Designing a nanobody against RecR

The surface this nanobody covers is made mostly of loops, rich in polar and charged side chains, with hydrophobic residues from neighboring strands and a helix alongside. It belongs to the recombination protein RecR of an Elusimicrobiota bacterium. All structures and binding effects here come from computation, not measurement.

The target sequence is: MKSKVLDILAQALRYSFPHVGPRQAERMALKLLVLREEEFNHLTDSMTQARRRITRCDLCQDLTESKRCKICANPERNHGVVCVVENPQDVEAIEASRSYFGLYHVLHGSLEPKMETGLAGPGGLTLESLWTRLEGDPLIQEVILALDYDTRGELTSLYLTREIKKNFPSLKLTRIGGGLPFGGEVLYMDPATLRQALQARIDLNRQADKAEIGA

The starting nanobody is: QVQLQESGGGLVQAGGSLRLSCAASGNTSSIYFMGWYRQAPGKEREFVAGIWRNGNAFYADSVKGRFTISRDNAKNTVYLQMNSLKPEDTAVYYCAVGDVFSEPRGGGLDYWGQGTQVTVSS

In silico complex, binder last:
């Protein structure tokens, strides 16, 4: 079927969701058009309500129905440590491991190989909330990078390492490490593996010290 | 290996005050969390107050407004100022410490002191 309206809908779906190709976006668009009225209205109402009621935590950017998420609002957690993750599901995975009791920061994206600035993926990666947080809270003692072991995660980690060392040189900077297979994602790690990776995190300040000496 | 030594316990009349101290020695560079716990006879050990290395402090509801926790990072020492003491505060008070990932109420703290007795007479 050739239709300009269908093509616009499929293109909107393709550009709104990661890992959706043109063919899958067209299938989604066609399915939306044949839903019963009640099913379609439920879907659109659900999308509207979720968008209206869910916001980003004003501290860590995780999705929450309140101004500040339950993790950041918990005074018993270690507010001196911030674990940087790519998406909300990574927070859930690390929480389920019961191996970390600090705070998080959610990037909602990663760097792409073609882009050297902080804008990547659908909706773009923004780091300004992270910089504002680190500038505004001198009591943060450590940042842990818990990004996936893939090309985008490595590029993002390298970029964050450079910027944090430059702008926050007294801050301890580490990266989740140990035992992760190439292409491993934090989201799919079992609890014991996550615990070991946090315990064996790599001190990125010491690697920078060697590079500075060699330069 | 961390060793903890509590001090400052004793007998006090209701409404009085005591100050507990707990000094840590050994490999103290790993200490991020320091906390106070108590166990009354026939009861389970309960959380009293905790403080992170950055100075962030928090308390059990039963002691809020009466107890103040503080720490001296240079001396690796945590203090508990206990004011307006009640007979219900009578217990053995324990100091405990944990690393950067510790969960204060989860029971996963690695190092505990021997305890100091606090007795509040009516």
């Amino acid at each position: 079927m050739k239709s300009k309206v269908l093509d616009i809908l499929a293109q909107a779906l393709r550009y709104s969701f990661p890992h959706v190709g043109p063919r899958q976006a067209e299938r989604m668009a066609l399915k939306l058009l044949v839903l019963r009225e009640e099913e379609f209205n439920h879907l659109t109402d659900s999308m509207t309500q979720a968008r209206r009621r869910i916001t980003r935590c004003d501290l860590c950017q995780d999705l929450t129905e309140s101004k500040r998420c339950k993790i950041c609002a918990n005074p018993e957690r270690n507010h001196g440590v911030v674990c940087v993750v790519e998406n909300p599901q990574d927070v859930e995975a690390i929480e389920a491991s019961r191996s970390y009791f600090g705070l998080y920061h959610v990037l909602h994206g990663s760097l792409e190989p073609k882009m050297e600035t902080g804008l990547a993926g659908p909706g773009g990666l923004t780091l300004e909330s992270l910089w504002t947080r680190l500038e505004g809270d001198p009591l943060i003692q450590e940042v842990i990078l818990a990004l996936d072991y893939d090309t985008r995660g490595e590029l993002t980690s390298l970029y964050l390492t450079r910027e944090i060392k430059k702008n926050f040189p007294s801050l301890k900077l580490t990266r989740i490490g140990g035992g992760l297979p190439f292409g491993g994602e934090v989201l799919y790690m079992d609890p014991a593996t996550l615990r070991q990776a946090l315990q064996a995190r790599i001190d990125l300040n010491r690697q920078a010290d060697k590079a500075e000496i060699g330069a | 290996q961390v060793q903890l030594q509590e001090s400052g316990g004793g007998l006090v009349q209701a409404g009085g005050s005591l100050r507990l101290s707990c000094a840590a020695s050994g490999n103290t560079s790993s200490i991020y969390f320091m906390g106070w716990y108590r166990q009354a006879p026939g009861k389970e050990r309960e959380f009293v107050a905790g403080i992170w290395r950055n100075g962030n402090a928090f308390y059990a509801d039963s002691v809020k407004g009466r107890f103040t926790i503080s720490r001296d990072n240079a001396k690796n020492t945590v203090y508990l100022q206990m004011n307006s003491l009640k007979p219900e505060d009578t217990a053995v008070y324990y100091c405990a410490v944990g690393d950067v990932f510790s969960e204060p109420r989860g029971g996963g703290l690695d190092y505990w002191g021997q305890g100091t007795q606090v007795t509040v007479s009516s």

Numbering is sequential along each chain and follows no antibody scheme. At the start, the binder's CDR2 loop meets target residues Pro75 to Asn78 and Gln141. In CDR3, binder Phe101 rests against target Tyr100, Ile144, Leu198 and Arg201. The target has a Phe101 of its own, which CDR3 also touches. Each trial alters the template, meaning the best design so far, and is judged against it. Substitutions carry forward only where stated.

1. What does Phe58Arg do in CDR2? Its predicted effect is strongly negative. Binder Phe58 lies against target Glu76, so arginine might seem a natural charge partner, yet the variant cannot be placed reliably on the target. The flat ring may suit this spot better than a flexible, charged chain.

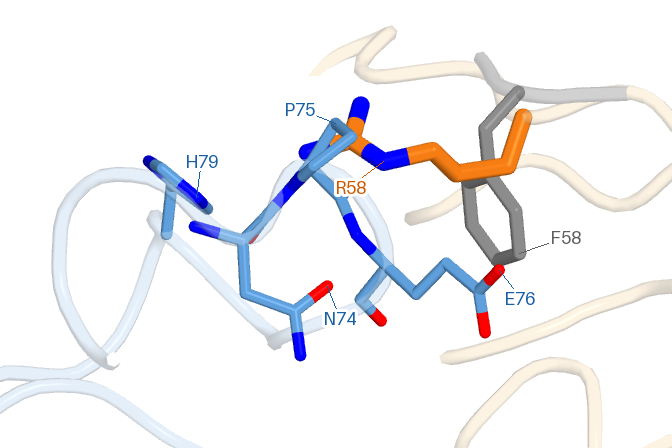
Phe58Arg is overlaid on the template's pose near target Pro75 and Glu76, with the old side chain gray, the new one orange and target residues blue. Throughout, dashed lines are the polar contacts of just the one model drawn; only those that persist from model to model count as bonds in the text.

2. Suppose the ring stays, with Phe58Tyr, while CDR3 takes Pro104Met? The predicted effect is again negative by a wide margin. In the template, Phe58 touches target Glu76 and Pro104 touches target Phe101. The variant has no dependable binding geometry, so contacts cannot tell us whether the added hydroxyl or the loss of proline's rigidity matters.

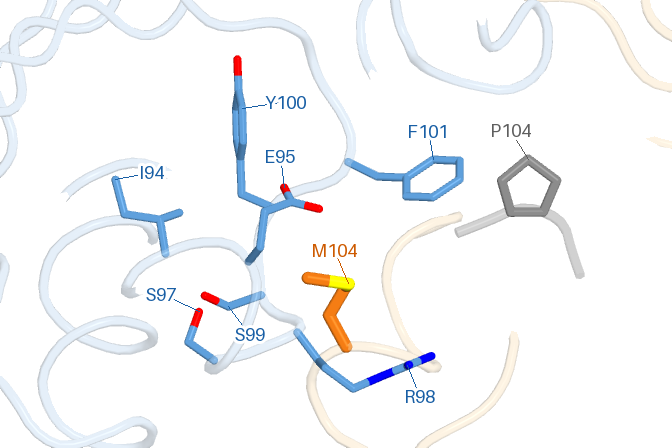
Pro104Met is overlaid on the template's pose near target Ser99, Tyr100 and Phe101.

3. How does CDR2 take Asn54Pro with Asn56Trp? The pair has a large negative predicted effect. Binder Asn54 leans on target Gln141, and binder Asn56 hydrogen-bonds to the backbone of target Pro75. Where their replacements sit is uncertain, but a rigid proline and a bulky indole could distort this turn.

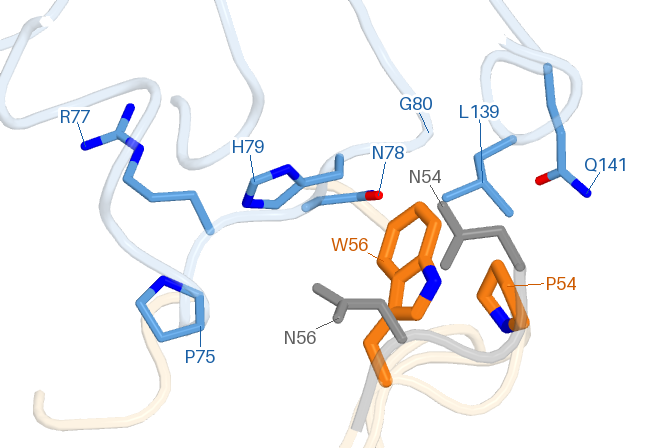
Asn54Pro and Asn56Trp are shown with target Pro75, His79 and Gln141.

4. What about Val100Pro and Glu103Arg in CDR3? The prediction is strongly negative. Binder Val100 touches target Val81 and hydrogen-bonds through its backbone to target Asn78, while binder Glu103 lies against target Phe101. No trustworthy arrangement emerges for the variant. Proline, which lacks an amide hydrogen, might disrupt the backbone bond, though the charge reversal could also be responsible.

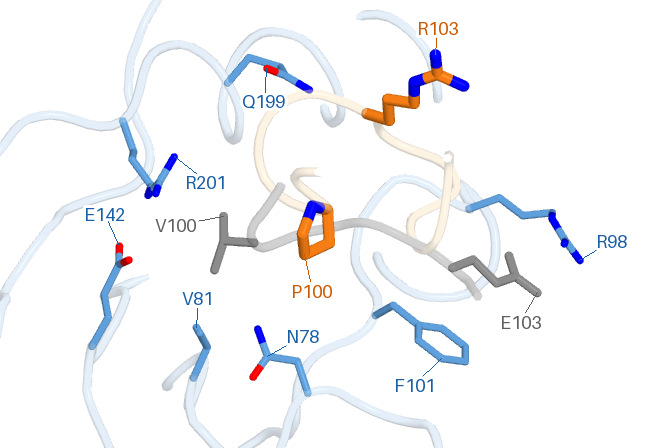
Val100Pro and Glu103Arg are overlaid on the template's pose near target Asn78, Val81 and Phe101.

5. Where do Phe58His and Pro104Ile lead? They lead to a large negative predicted effect. A smaller, more polar ring replaces the one beside target Glu76, and a branched chain replaces the proline beside target Phe101. The resulting complex is too uncertain for its contacts to explain the loss.

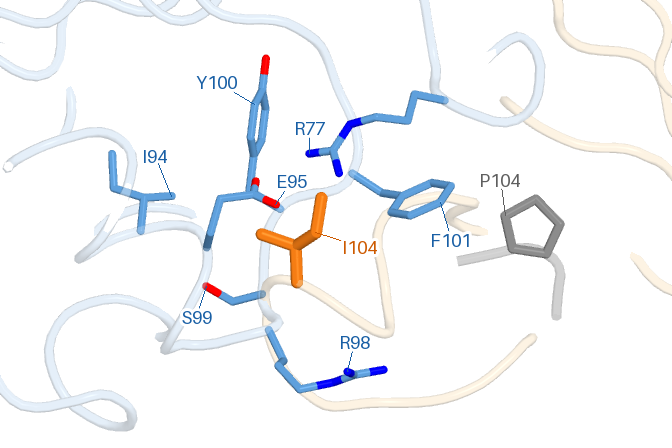
Pro104Ile is overlaid on the template's pose near target Arg98, Tyr100 and Phe101.

6. What if Asn54Gly removes a CDR2 side chain altogether? The predicted effect is positive. Asparagine rests against target Gln141, whereas glycine only grazes that residue and target Leu139. Nearby, however, binder Asn56 gains hydrogen bonds to the backbone of target Arg77 and His79 and settles against that histidine. Glycine's small size and backbone freedom plausibly let the turn fit the target loop more closely. This variant becomes the template.

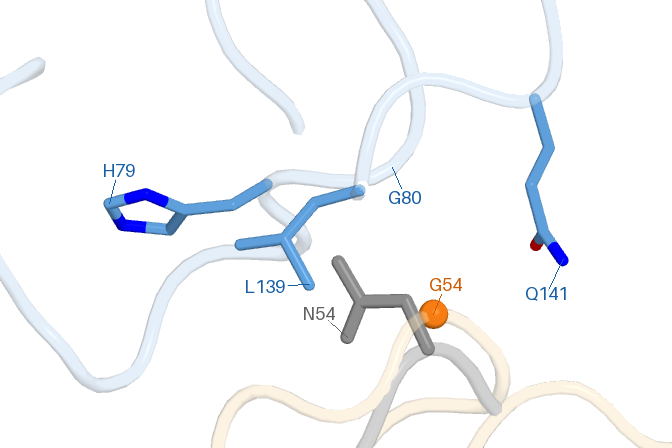
Asn54Gly is shown with target His79, Leu139 and Gln141.

7. How do the more hydrophobic Arg53Trp and Phe58Ile fare in CDR2? Together they are strongly negative in the prediction. Tryptophan keeps arginine's contact with target Gln141. Binder Phe58 now spans target Pro75 and Glu76, but isoleucine reaches only the glutamate. Although binder Tyr32 picks up target Val81, binder Asn56 loses its bond to the backbone of target His79, suggesting a less well seated CDR2.

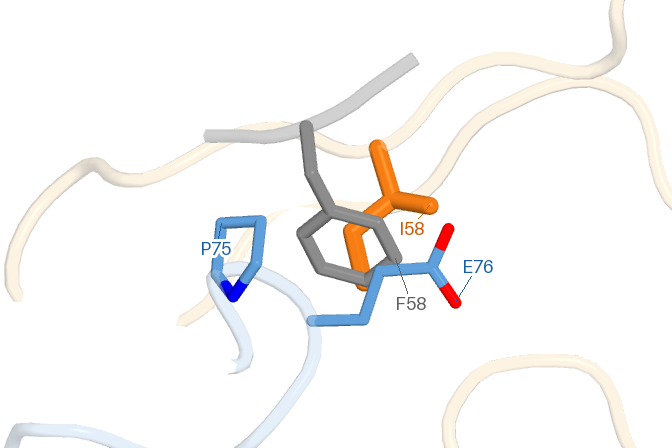
Phe58Ile is shown with target Pro75 and Glu76.

8. And if Phe58Tyr comes with Gly55Asp in the same loop? The predicted effect is negative. Binder Gly55 brushes target Leu139, while aspartate finds no lasting partner. Tyrosine keeps target Glu76 but gives up Pro75. Binder Pro104 gains contact with that glutamate, yet the bond from binder Asn56 to target His79 disappears again, which may contribute to the decline.

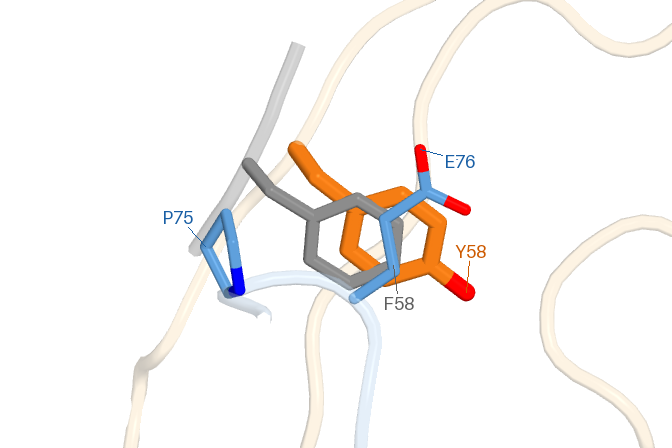
Phe58Tyr is shown with target Pro75 and Glu76.

9. What follows from restoring asparagine by Gly54Asn and adding Glu103Pro in CDR3? A large negative effect is predicted. Asparagine replaces the glycine near target Leu139 and Gln141, and proline replaces the glutamate lying against target Phe101. Neither can be located with confidence. Undoing the earlier gain probably costs something, but proline's share is unknown.

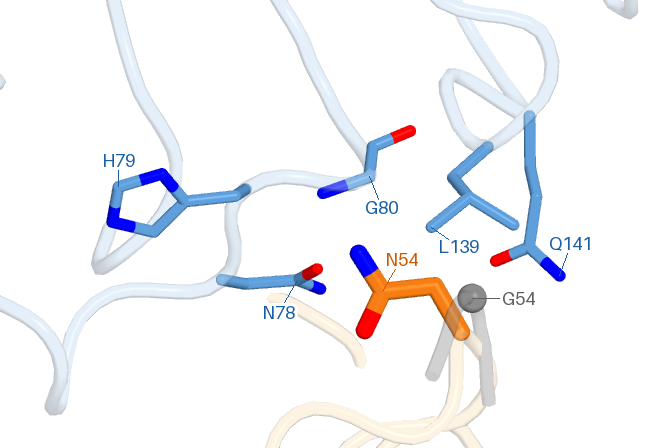
Gly54Asn is shown with target His79, Leu139 and Gln141.

10. What does Trp52Arg do in CDR2? Its predicted effect is strongly negative. Binder Trp52 hydrogen-bonds to the backbone of target Glu76 and Arg77 and presses against target Arg77 and Asn78. The variant finds no convincing fit. Arginine can also donate hydrogen bonds, so what it lacks may be the indole's broad, rigid surface.

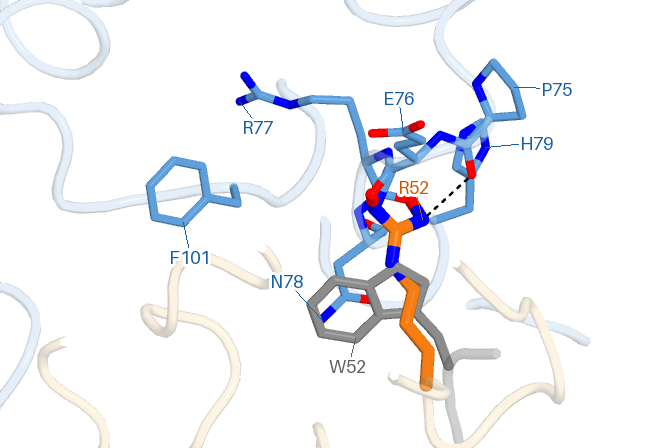
Trp52Arg is shown with target Glu76, Arg77 and Asn78.

11. How about Tyr32Ile in CDR1 with Ser102Asn in CDR3? The prediction comes out heavily negative. Binder Tyr32 skims target Asn78, Glu142 and Lys172, and isoleucine skims only Asn78. Binder residue 102 stays lightly against target Phe101 and adds a faint touch on target Arg195.

Elsewhere, binder Trp52 gains contact with target Phe101, while binder Val100 gains target Tyr100 and a backbone-to-backbone bond with target Phe101. In exchange, binder Arg53 loses target Gln141, and binder Phe101 loses target Tyr100 and Arg201. Peripheral substitutions can apparently rearrange central contacts.

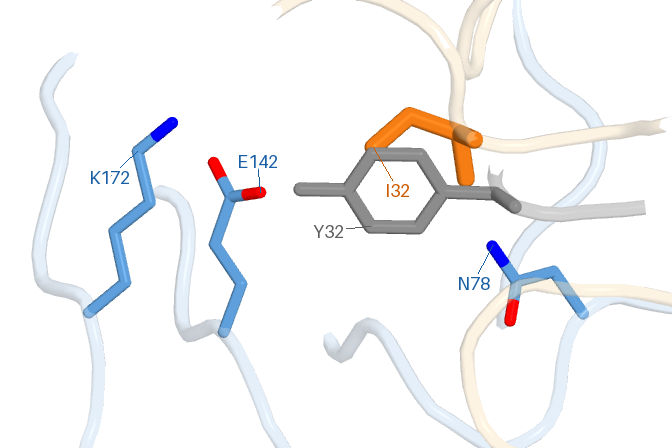
Tyr32Ile is shown with target Asn78, Glu142 and Lys172.

12. What happens when Gly55Asn accompanies Phe58Ile in CDR2? The predicted effect is large and negative. The glycine near target Leu139 acquires a side chain, and the ring over target Pro75 and Glu76 is gone. With the variant's placement unresolved, neither substitution can be singled out.

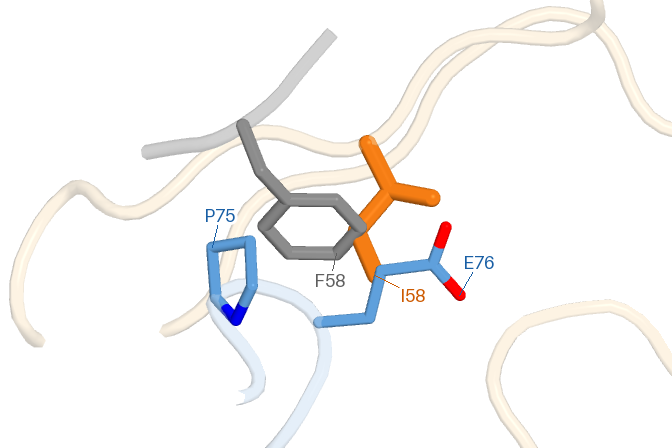
Phe58Ile is shown beside target Pro75 and Glu76.

13. What does Asn56Leu, a swap of similar size in CDR2, produce? It produces a strongly negative predicted effect. Leucine still touches target His79, but it cannot make asparagine's hydrogen bonds to the backbone of target Pro75, Arg77 and His79. This exposed backbone seems to need a polar partner.

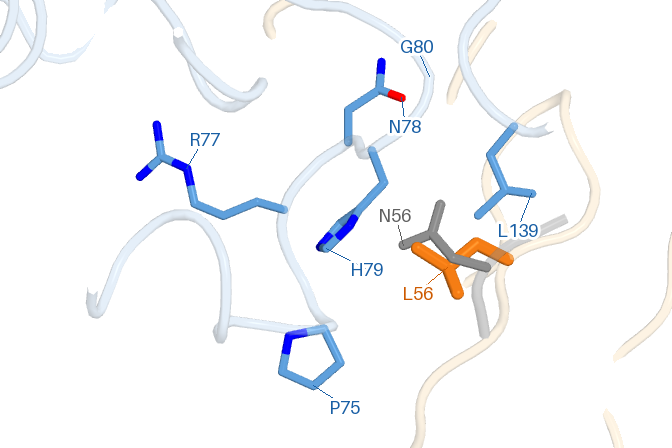
Asn56Leu is shown with target Pro75, Arg77 and His79.

14. Then what of Asn56Tyr, which brings a ring and a hydroxyl? The predicted effect is negative, though less so than with leucine. Tyrosine lies against target Pro75 and His79 without making the backbone bonds, and binder Val100 loses contact with target Val81. The ring's packing may compensate in part for the missing amide.

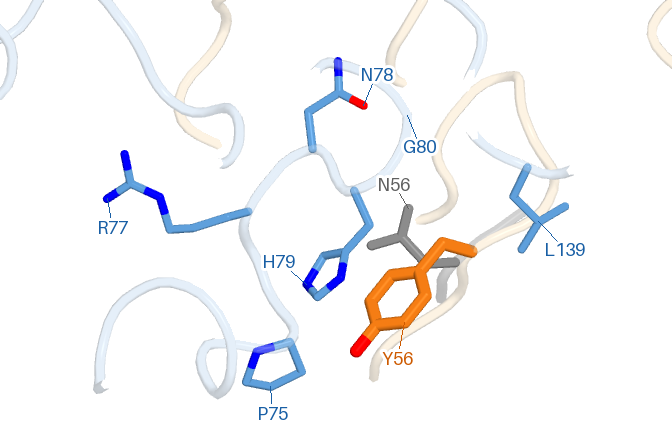
Asn56Tyr is shown with target Pro75, Arg77 and His79.

15. How does CDR2 respond to Gly55Ala with Phe58Thr? The predicted response is sharply negative. Alanine adds a methyl group near target Leu139, and threonine removes the aromatic surface covering target Pro75 and Glu76. The modelled complex is too unreliable to show which matters.

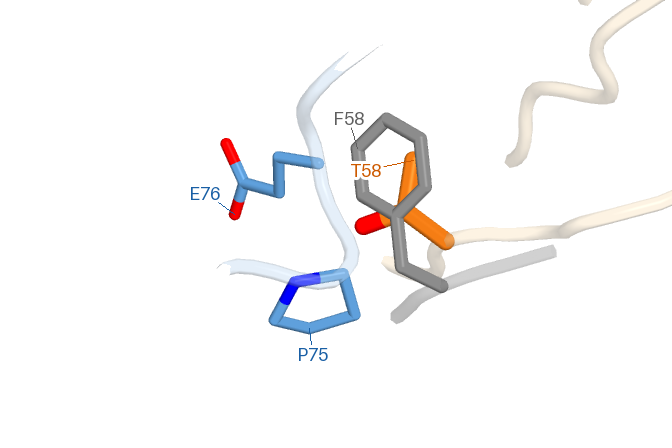
Phe58Thr is shown with target Pro75 and Glu76.

16. What comes of Ser102Thr and Arg105Val in CDR3? The effect is predicted to be positive. Threonine, like serine, only brushes target Phe101. Valine keeps arginine's contact with target Glu76 but gives up the salt bridge, so the contacts do not explain the gain. Perhaps beta-branched residues steady the loop, and exposed salt bridges often contribute little. Both substitutions enter the template.

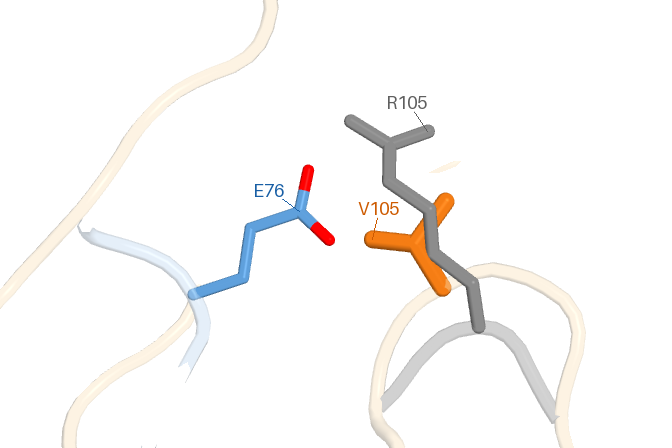
Arg105Val is shown with target Glu76.

17. Suppose CDR3 now takes Val100Thr along with the reversal Thr102Ser? The predicted effect is negative. Binder Val100 bonds through its backbone to target Asn78. Threonine also bonds to that asparagine and adds a backbone-to-backbone bond with target Phe101, which binder residue 102 still grazes. Binder Tyr32 gains a hydrogen bond to target Glu142, and binder Trp52 and Phe101 reach target Phe101 and Ser99, respectively. These added contacts leave the decline unexplained.

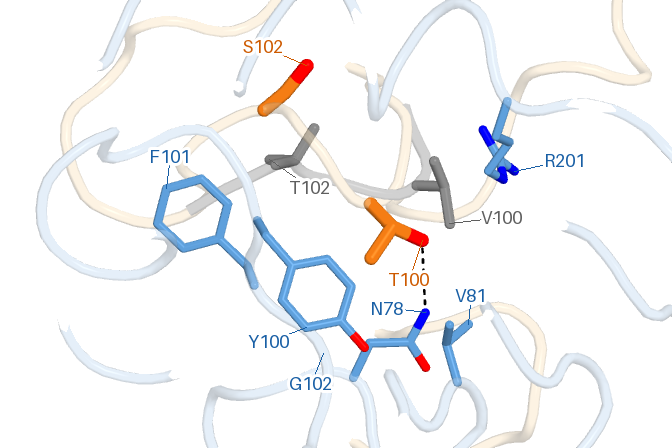
Val100Thr and Thr102Ser are shown with target Asn78, Val81 and Phe101.

18. What do Tyr32Trp in CDR1 and Gly106Ser in CDR3 bring? They bring a positive predicted effect. In this template, binder Tyr32 only skims target Lys172 and Arg201, whereas tryptophan settles against target Gly80, Gln141 and Glu142. Binder residue 106 has no stable target contact before or after. The larger ring offers a plausible explanation, but serine could also influence loop shape. Both substitutions are kept.

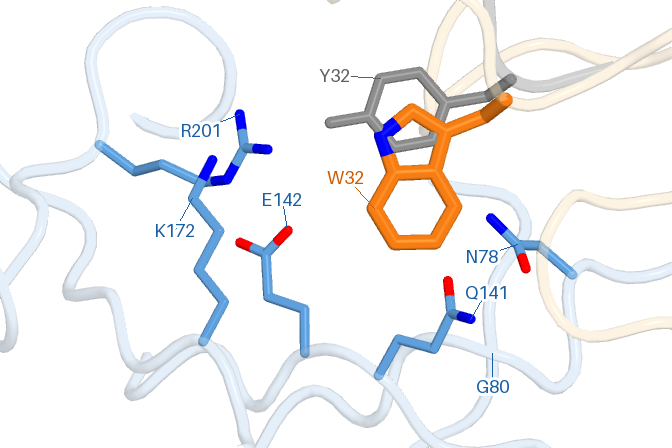
Tyr32Trp is shown with target Gly80, Gln141 and Glu142.

The best design overall comes from trial 18 and carries Tyr32Trp, Asn54Gly, Ser102Thr, Arg105Val and Gly106Ser. Their combined predicted effect relative to the start is strongly positive, and the interface is modelled with moderate confidence.

Its sequence is: QVQLQESGGGLVQAGGSLRLSCAASGNTSSIWFMGWYRQAPGKEREFVAGIWRGGNAFYADSVKGRFTISRDNAKNTVYLQMNSLKPEDTAVYYCAVGDVFTEPVSGGLDYWGQGTQVTVSS

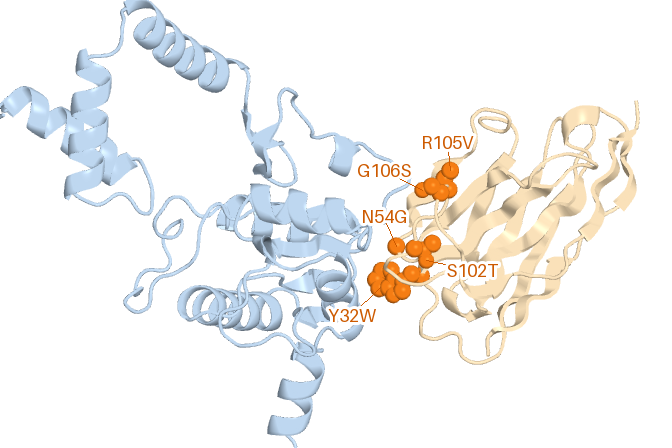
The whole final complex shows the target in pale blue and the binder in pale orange, with side chains that differ from the start as orange spheres.

So what does this target want? The predictions favor a CDR2 that engages the target loop from Pro75 to His79, with tryptophan at binder position 52 and asparagine at 56 bonding to its backbone, glycine at 54 in the turn, and phenylalanine at 58 covering its edge. Binder Arg53 meets target Gln141. In CDR3, the favored design keeps hydrophobic Val100 against target Val81, Glu103 against target Phe101, and its own aromatic Phe101, never varied, among target Tyr100, Ile144, Leu198, Gln199 and Arg201. A large aromatic residue at binder position 32 and beta-branched residues at 102 and 105 are favored too, though only on the evidence of paired substitutions.

The predictions disfavor arginine at binder position 52 or 58 and leucine or tyrosine at 56. Less directly, paired trials argue against replacing binder Arg53, Gly55, Val100, Glu103 or Pro104. Preserving the hydrogen bonds to the target loop's backbone appears to matter more for predicted binding than keeping the salt bridge or simply adding contacts.